The binder covers a short helix on the target, the loop after it and the edge of a neighbouring strand, a surface that mixes hydrophobic and charged side chains. The target is a polymer-forming cytoskeletal protein from Gammaproteobacteria, possibly a single domain of it, and the binder is a nanobody. All structures and binding effects here are computed, not measured.

Target: MVVNFNILKGNVSWNATVHQLNSDILLRHVLMKGNVANVNIEFSYCEKTCEGDIINEENQLIGNFSITH

Starting nanobody: DVQLVESGGGLVQAGGSLRLSCAASGFTISDATMYWGRQAPGKGREWVSGIWSDGGDPAYASSVKGRFTISRDNAKNTLYLQMNNLKPEDTALYYCVKVTPKYDDSGRYLRNETYWGQGTQVTVSS

Backbone model:
Amino acid sequence: MVVNFNILKGNVSWNATVHQLNSDILLRHVLMKGNVANVNIEFSYCEKTCEGDIINEENQLIGNFSITH
Amino acid sequence: DVQLVESGGGLVQAGGSLRLSCAASGFTISDATMYWGRQAPGKGREWVSGIWSDGGDPAYASSVKGRFTISRDNAKNTLYLQMNNLKPEDTALYYCVKVTPKYDDSGRYLRNETYWGQGTQVTVSS
Repeated sequence: MVVNFNILKGNVSWNATVHQLNSDILLRHVLMKGNVANVNIEFSYCEKTCEGDIINEENQLIGNFSITH
Repeated sequence: DVQLVESGGGLVQAGGSLRLSCAASGFTISDATMYWGRQAPGKGREWVSGIWSDGGDPAYASSVKGRFTISRDNAKNTLYLQMNNLKPEDTALYYCVKVTPKYDDSGRYLRNETYWGQGTQVTVSS
């Protein structure tokens, strides 16, 4: 599956191919390419829309992602 | 009960080297995604390096790439950070971090549970 990432700060976008939607895999990609310093990142995901949010430890939206197959 | 105990910090001159250790208990380190993080005085916590449970290549923050090397010894259940060519800006409290994915029953959240050690101080003098 392909995950499409968008980080709001700096308008950084990219995609990555993953074989499983796991929060530690998502975190890896966000840290490596998203210019994010802190590992305490949460992800929300809606299976009906195939879209999700990227949320920091202060409960602020810092980005989003979507899934394409 | 996850426990992470860091050691190997100290005072070192610029250009020097240190090797940090993180003794893990309560889980098998080869099955986990692990990070080294740090916190400089008056600053927020930041990641330094990561090593993955799936065997992918380790990653490094841009500020340490080429100078630091993350590794693990599965027989000793221990994570390492080899730090070379140290700079005064590397001065920080260094933490071992375990990241465990959690998936709630509704499928609405993909959460990470993070476990932090107490840290080991690294001080780099000019």

Numbering runs sequentially along each chain, without an antibody scheme. Every swap is in the binder, and each step is compared with the working design, the best so far.

## Step 1: three CDR3 positions

Y109F/L110F/N112T lowers predicted affinity. Beforehand, Leu110 rests against the target's Leu21, Ser23, Phe43 and Tyr45, and Asn112 hydrogen-bonds to the helix at Ser23 and Asp24. The variant has no reliable placement, so its contacts cannot explain the drop.

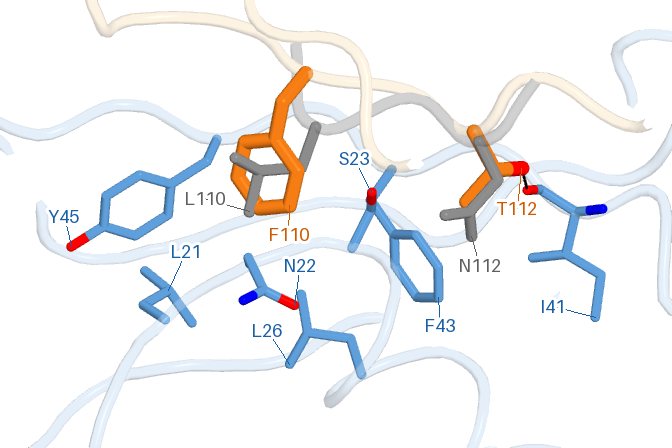
L110F/N112T near the target's Leu21, Ser23 and Phe43, with old side chains gray, new ones orange and target residues blue. Only one of the repeated predictions is pictured each time, with dashes for its possible hydrogen bonds; the text goes by what most predictions agree on, which may be fewer bonds.

## Step 2: position 108

With R108W in CDR3, the binder is predicted to bind about as strongly as the working design. Arginine only grazes the target, whereas tryptophan lies against its Leu26, Ser44, Tyr45 and Phe65. However, the binder's Leu110 loses Leu21, Phe43 and Tyr45, so gain and loss may cancel. Arg108 stays.

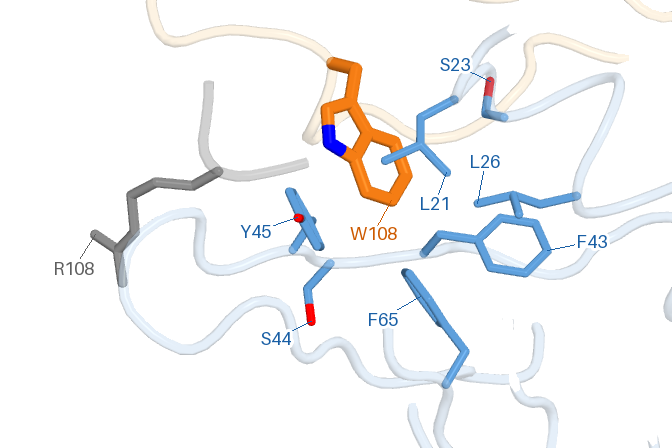
R108W by the target's Leu26, Tyr45 and Phe65, with the old binder overlaid on the new pose.

## Step 3: CDR1 and CDR3

The model suggests that T33S/L110M/T114I leaves affinity much higher than before. Ser33 in CDR1 keeps the hydrogen bond to the target's Asp24. Flexible Met110 reaches the target's Leu26 in place of Tyr45, and Ile114 trades a hydrogen bond to Asn40 for packing against Val39 and Asn40. Better hydrophobic fit is a plausible cause, though no swap is isolated. All three enter the working design.

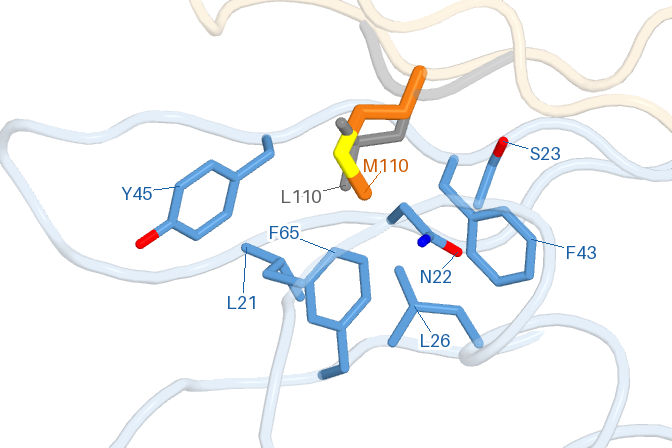
L110M among the target's Leu21, Leu26 and Phe43.

## Step 4: position 112

According to the structural model, N112S sharply decreases binding. Asparagine hydrogen-bonds to the target's Ser23 side chain and to the backbone of Ser23 and Asp24. The shorter serine keeps only the side-chain bond, which suggests that the amide's hold on the start of the helix matters. Asn112 stays.

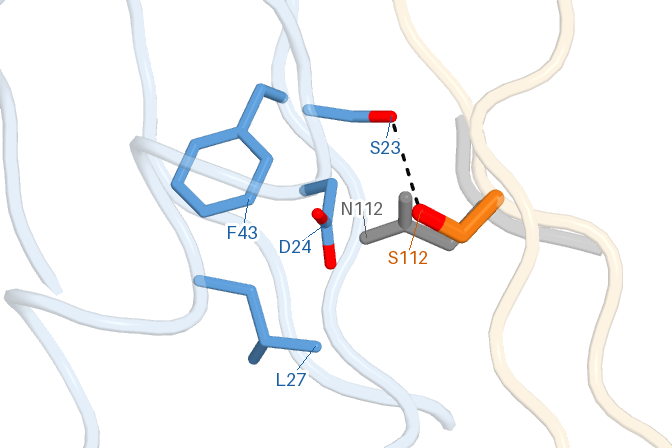
N112S beside the target's Ser23 and Asp24.

## Step 5: positions 33, 35, 109 and 114

For S33I/Y35F/Y109N/I114L, predicted affinity is far down. Ile33 cannot hydrogen-bond to the target's Asp24 and puts a nonpolar group against its charge, a likely cost. Phe35 shifts from the target's Leu31 to Val39, Asn109 only brushes the strand, and Leu114 loses Asn40. None is kept.

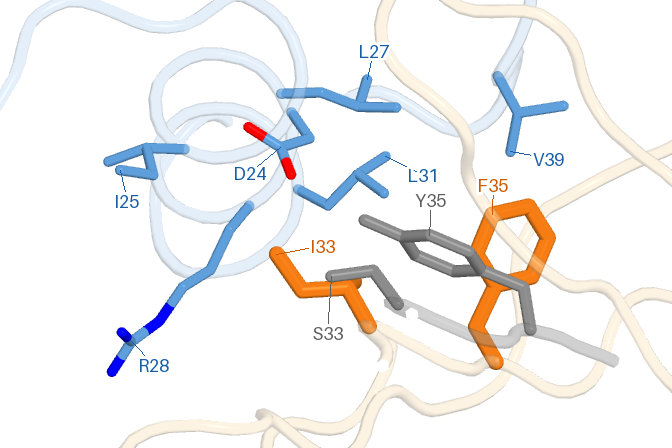
S33I/Y35F near the target's Asp24, Leu31 and Val39.

## Step 6: CDR2 and CDR3

The W52Y/Y109F/M110L/I114T binder is predicted to bind more weakly than the working design. Tyr52 in CDR2 still lies against the target's Arg28, and Phe109 against Ser44. The other swaps restore starting residues and give up packing on the target's Leu26 and Val39, which may explain the decline. The set is dropped.

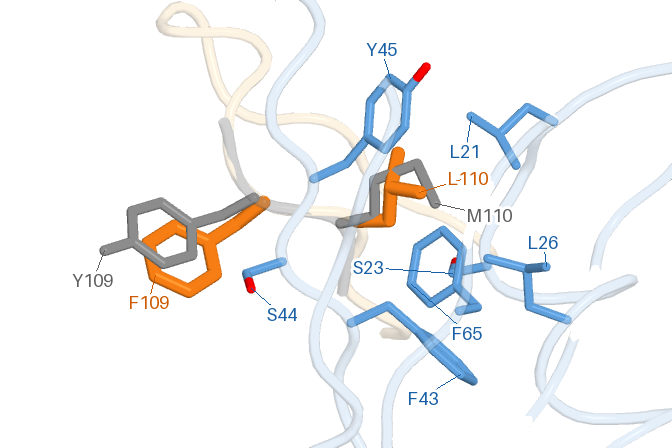
Y109F/M110L near the target's Leu26, Phe43 and Ser44.

## Step 7: positions 33, 35 and 109

The model puts affinity much lower after S33I/Y35R/Y109D, and finds no dependable pose. Ser33's hydroxyl is gone again, and a charge replaces the ring that lay on the target's hydrophobic Leu31. Either could hurt, and the swaps are discarded.

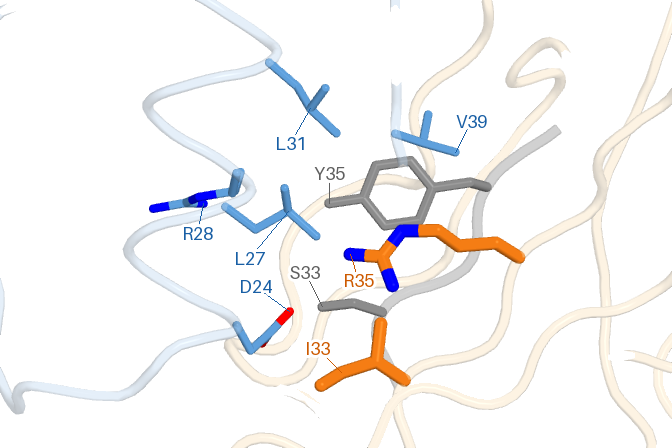
S33I/Y35R near the target's Asp24, Leu27 and Leu31.

## Step 8: positions 99, 107 and 108

In the model, V99L/G107Q/R108I decreases binding. Leu99 still meets the target's Leu27, Gln107 only skims Tyr45, and Ile108 retains the backbone hydrogen bond to Tyr45. These unchanged contacts do not explain the result, and the working design stands.

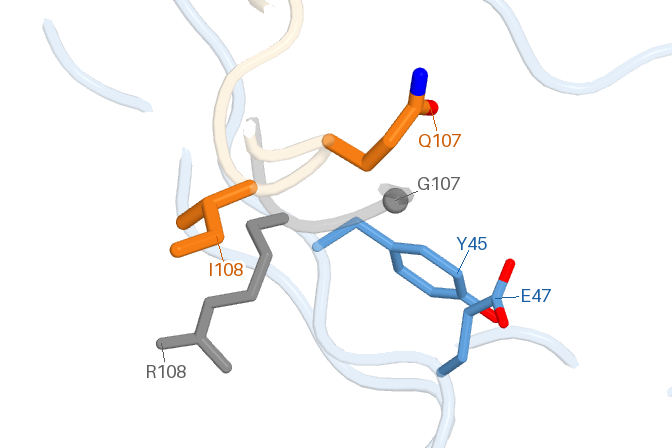
G107Q/R108I near the target's Tyr45 and Glu47.

## Step 9: four CDR3 positions

G107W/Y109F/R111W/N112Q sends predicted affinity far down. Trp107 finds little to touch, and Trp111 lies against the target's Glu42 without arginine's salt bridge. The longer Gln112 reaches the target's Leu27 but keeps only its hydrogen bond to the Ser23 backbone. As in step 4, a thinner network there is a likely contributor. Nothing carries forward.

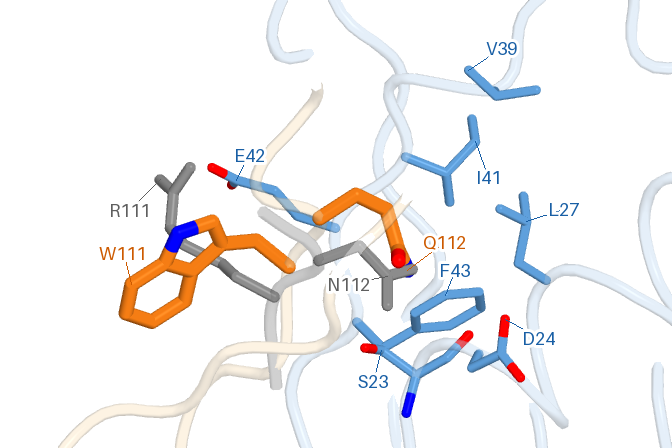
R111W/N112Q near the target's Ser23, Leu27 and Glu42.

## Step 10: positions 99, 107 and 111

With V99L/G107E/R111K, expected binding is weaker than the working design's. Leu99 now hardly reaches the target's Leu27, Glu107 sits near the like-charged Glu47, and Lys111 loses both packing and salt bridge with Glu42. Any of these may contribute, and none is retained.

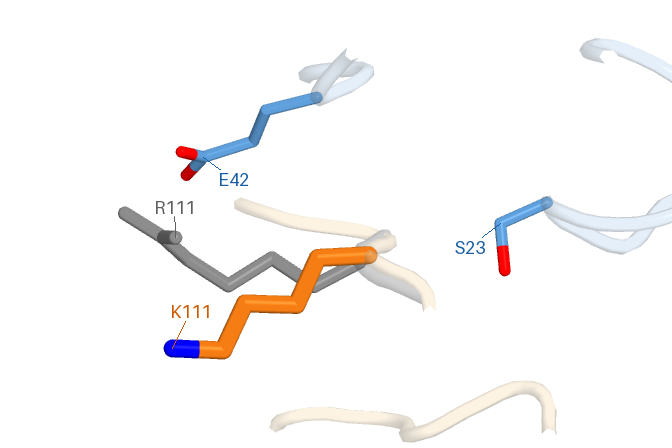
R111K near the target's Ser23 and Glu42.

## Step 11: all three CDRs

The model suggests that Y35V/D54Y/P101D/G107S leaves affinity far lower. Val35 loses the target's Leu31, and Tyr54 exchanges the Arg28 salt bridge for broader packing. Asp101 gains hydrogen bonds to the target's Ser23 but brings a negative charge close to Asp24, while Ser107 makes no lasting contact. The new contacts apparently fail to repay the costs, and the set is dropped.

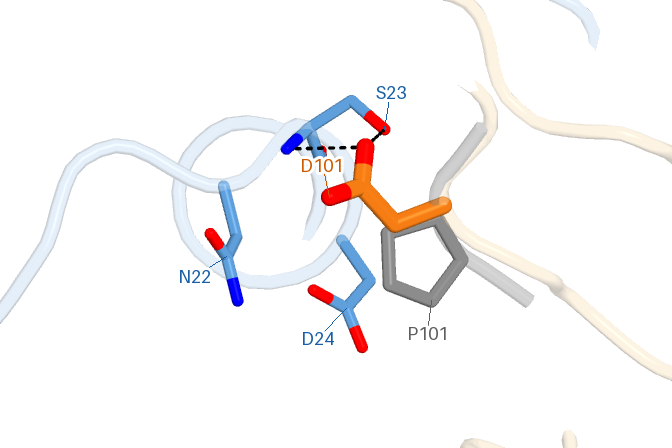
P101D beside the target's Asn22, Ser23 and Asp24.

## Step 12: position 52

According to the model, W52F leaves binding essentially unaffected. Both rings lie against the target's Arg28, so a smaller aromatic seems sufficient. Trp52 stays in the working design.

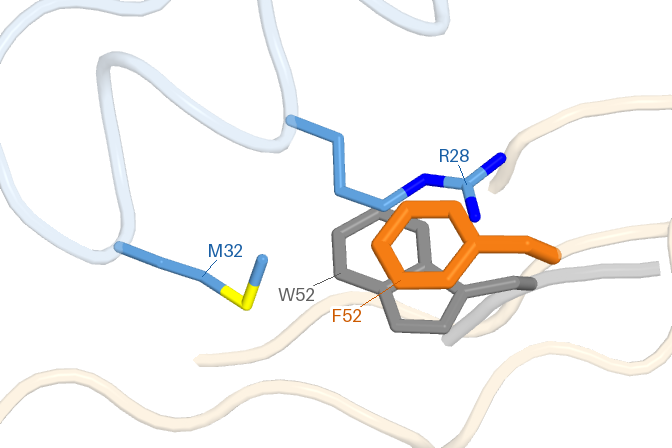
W52F near the target's Arg28 and Met32.

## Step 13: positions 52, 103, 108 and 111

For W52Y/Y103R/R108K/R111Y, predicted affinity is up. Tyr103 had no stable contact, whereas Arg103 forms a salt bridge with the target's Glu47. Tyr52 and Lys108 preserve the earlier contacts, and Tyr111 still lies against the target's Glu42, without a salt bridge. The new charge pair may help, but credit belongs to the set, which joins the working design.

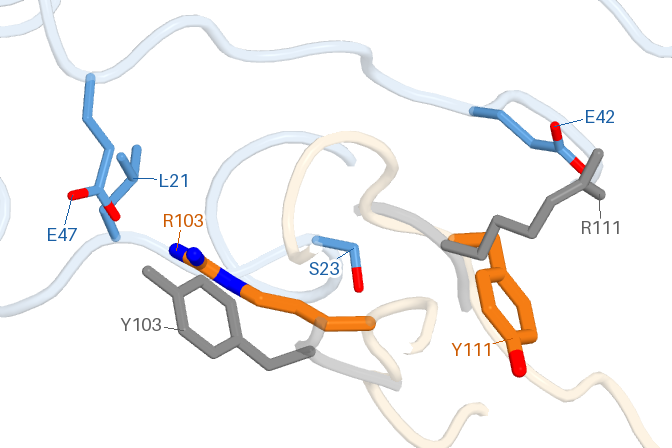
Y103R/R111Y near the target's Glu47 and Glu42.

## Step 14: position 109

The Y109V binder is predicted to bind more strongly than the working design. The contact moves from the target's Ser44 to Glu42. Valine favors extended backbones, which may suit a stretch of CDR3 that pairs with the target's strand. Val109 is carried forward.

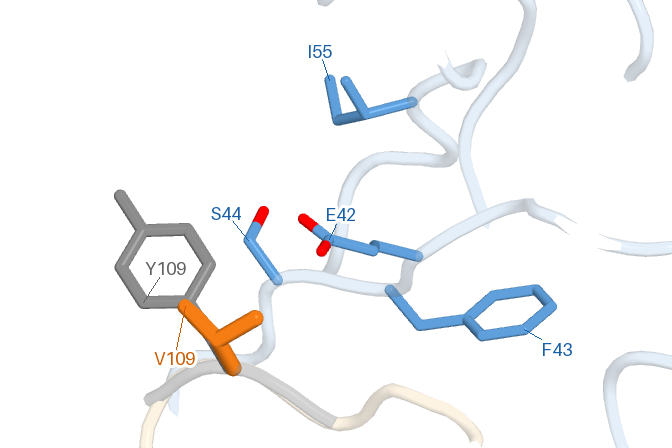
Y109V beside the target's Glu42, Phe43 and Ser44.

## Step 15: positions 54, 101, 103 and 110

The model places affinity far lower with D54Q/P101Y/R103L/M110I. The swaps remove the charge paired with the target's Arg28, put a bulky ring where proline met Asn22 and Asp24, and replace the widely packed Met110 with a branched residue. With no trustworthy pose, the cause stays open. None is kept.

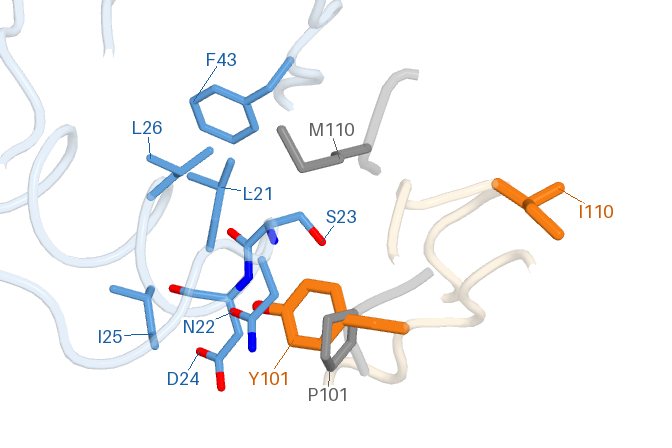
P101Y/M110I near the target's Asn22, Asp24 and Phe43, with the variant overlaid on the earlier pose.

## Step 16: positions 33, 54 and 108

According to the model, S33E/D54Y/K108S decreases binding. Tyr54 gives up the salt bridge to the target's Arg28. Glu33 forms its own, but trades serine's hydrogen bond to Asp24 for probable repulsion. Ser108 keeps the backbone bond to the target's Tyr45. The working design is unchanged.

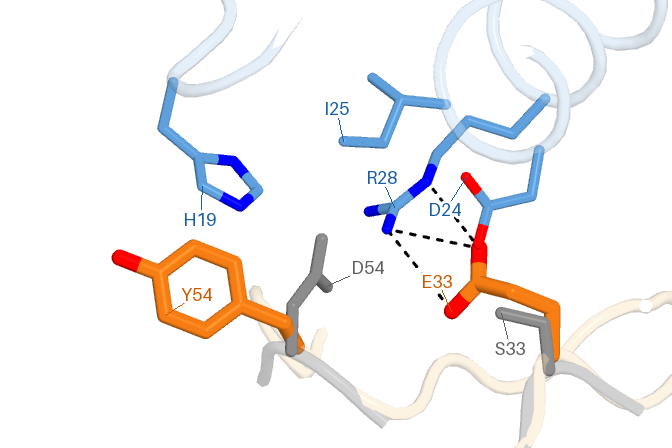
S33E/D54Y near the target's His19, Asp24 and Arg28.

## Step 17: positions 33, 59, 111 and 112

S33R/A59D/Y111D/N112D takes predicted affinity far down, and the pose is too uncertain to read. Aspartates replace residues that met the target's nonpolar Met32 and acidic Glu42 and Asp24, plausibly poor settings for negative charge. The swaps are discarded.

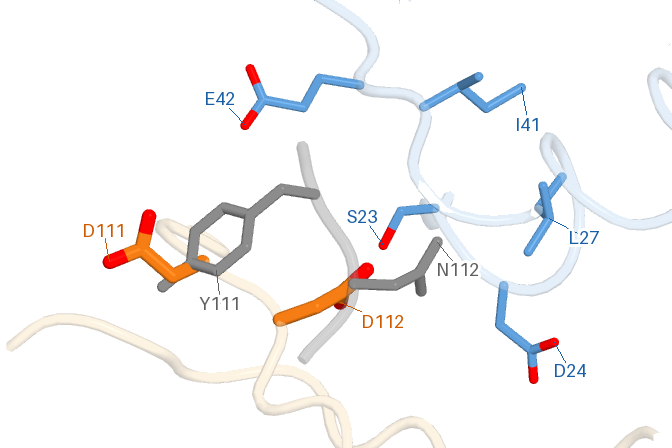
Y111D/N112D near the target's Asp24 and Glu42, with the variant overlaid on the earlier pose.

## What the target wants

The best design comes from step 14 and carries T33S/W52Y/Y103R/R108K/Y109V/L110M/R111Y/T114I. It is predicted to bind far better than the start, with a confidently modelled interface.

Final nanobody: DVQLVESGGGLVQAGGSLRLSCAASGFTISDASMYWGRQAPGKGREWVSGIYSDGGDPAYASSVKGRFTISRDNAKNTLYLQMNNLKPEDTALYYCVKVTPKRDDSGKVMYNEIYWGQGTQVTVSS

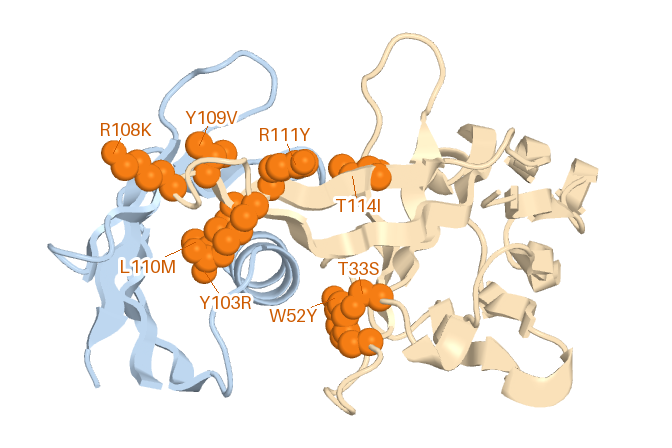
The final complex, with the target pale blue, the binder pale orange and side chains changed from the start as orange spheres.

The predictions favor a CDR3 that pairs its backbone with the target's Phe43 and Tyr45, with valine at 109 and methionine at 110 reaching among the target's Leu21, Leu26, Phe43 and Phe65. Asparagine at 112 grips the start of the helix, and isoleucine at 114 covers the target's Val39.

Elsewhere they favor a small hydroxyl at 33 for the target's Asp24, tyrosine at 35 for Leu27 and Leu31, and an aromatic at 52 with aspartate at 54 for Arg28. Framework Trp47 and Trp116, never varied, cover the target's Leu31, Met32, Ala37 and Val39. Only the preferences at 109 and 112 and the tolerance at 52 and 108 rest on single swaps.

The predictions argue against shortening or lengthening Asn112, replacing Ser33 with a bulky residue, and placing acidic side chains near the target's Asp24 or Glu47.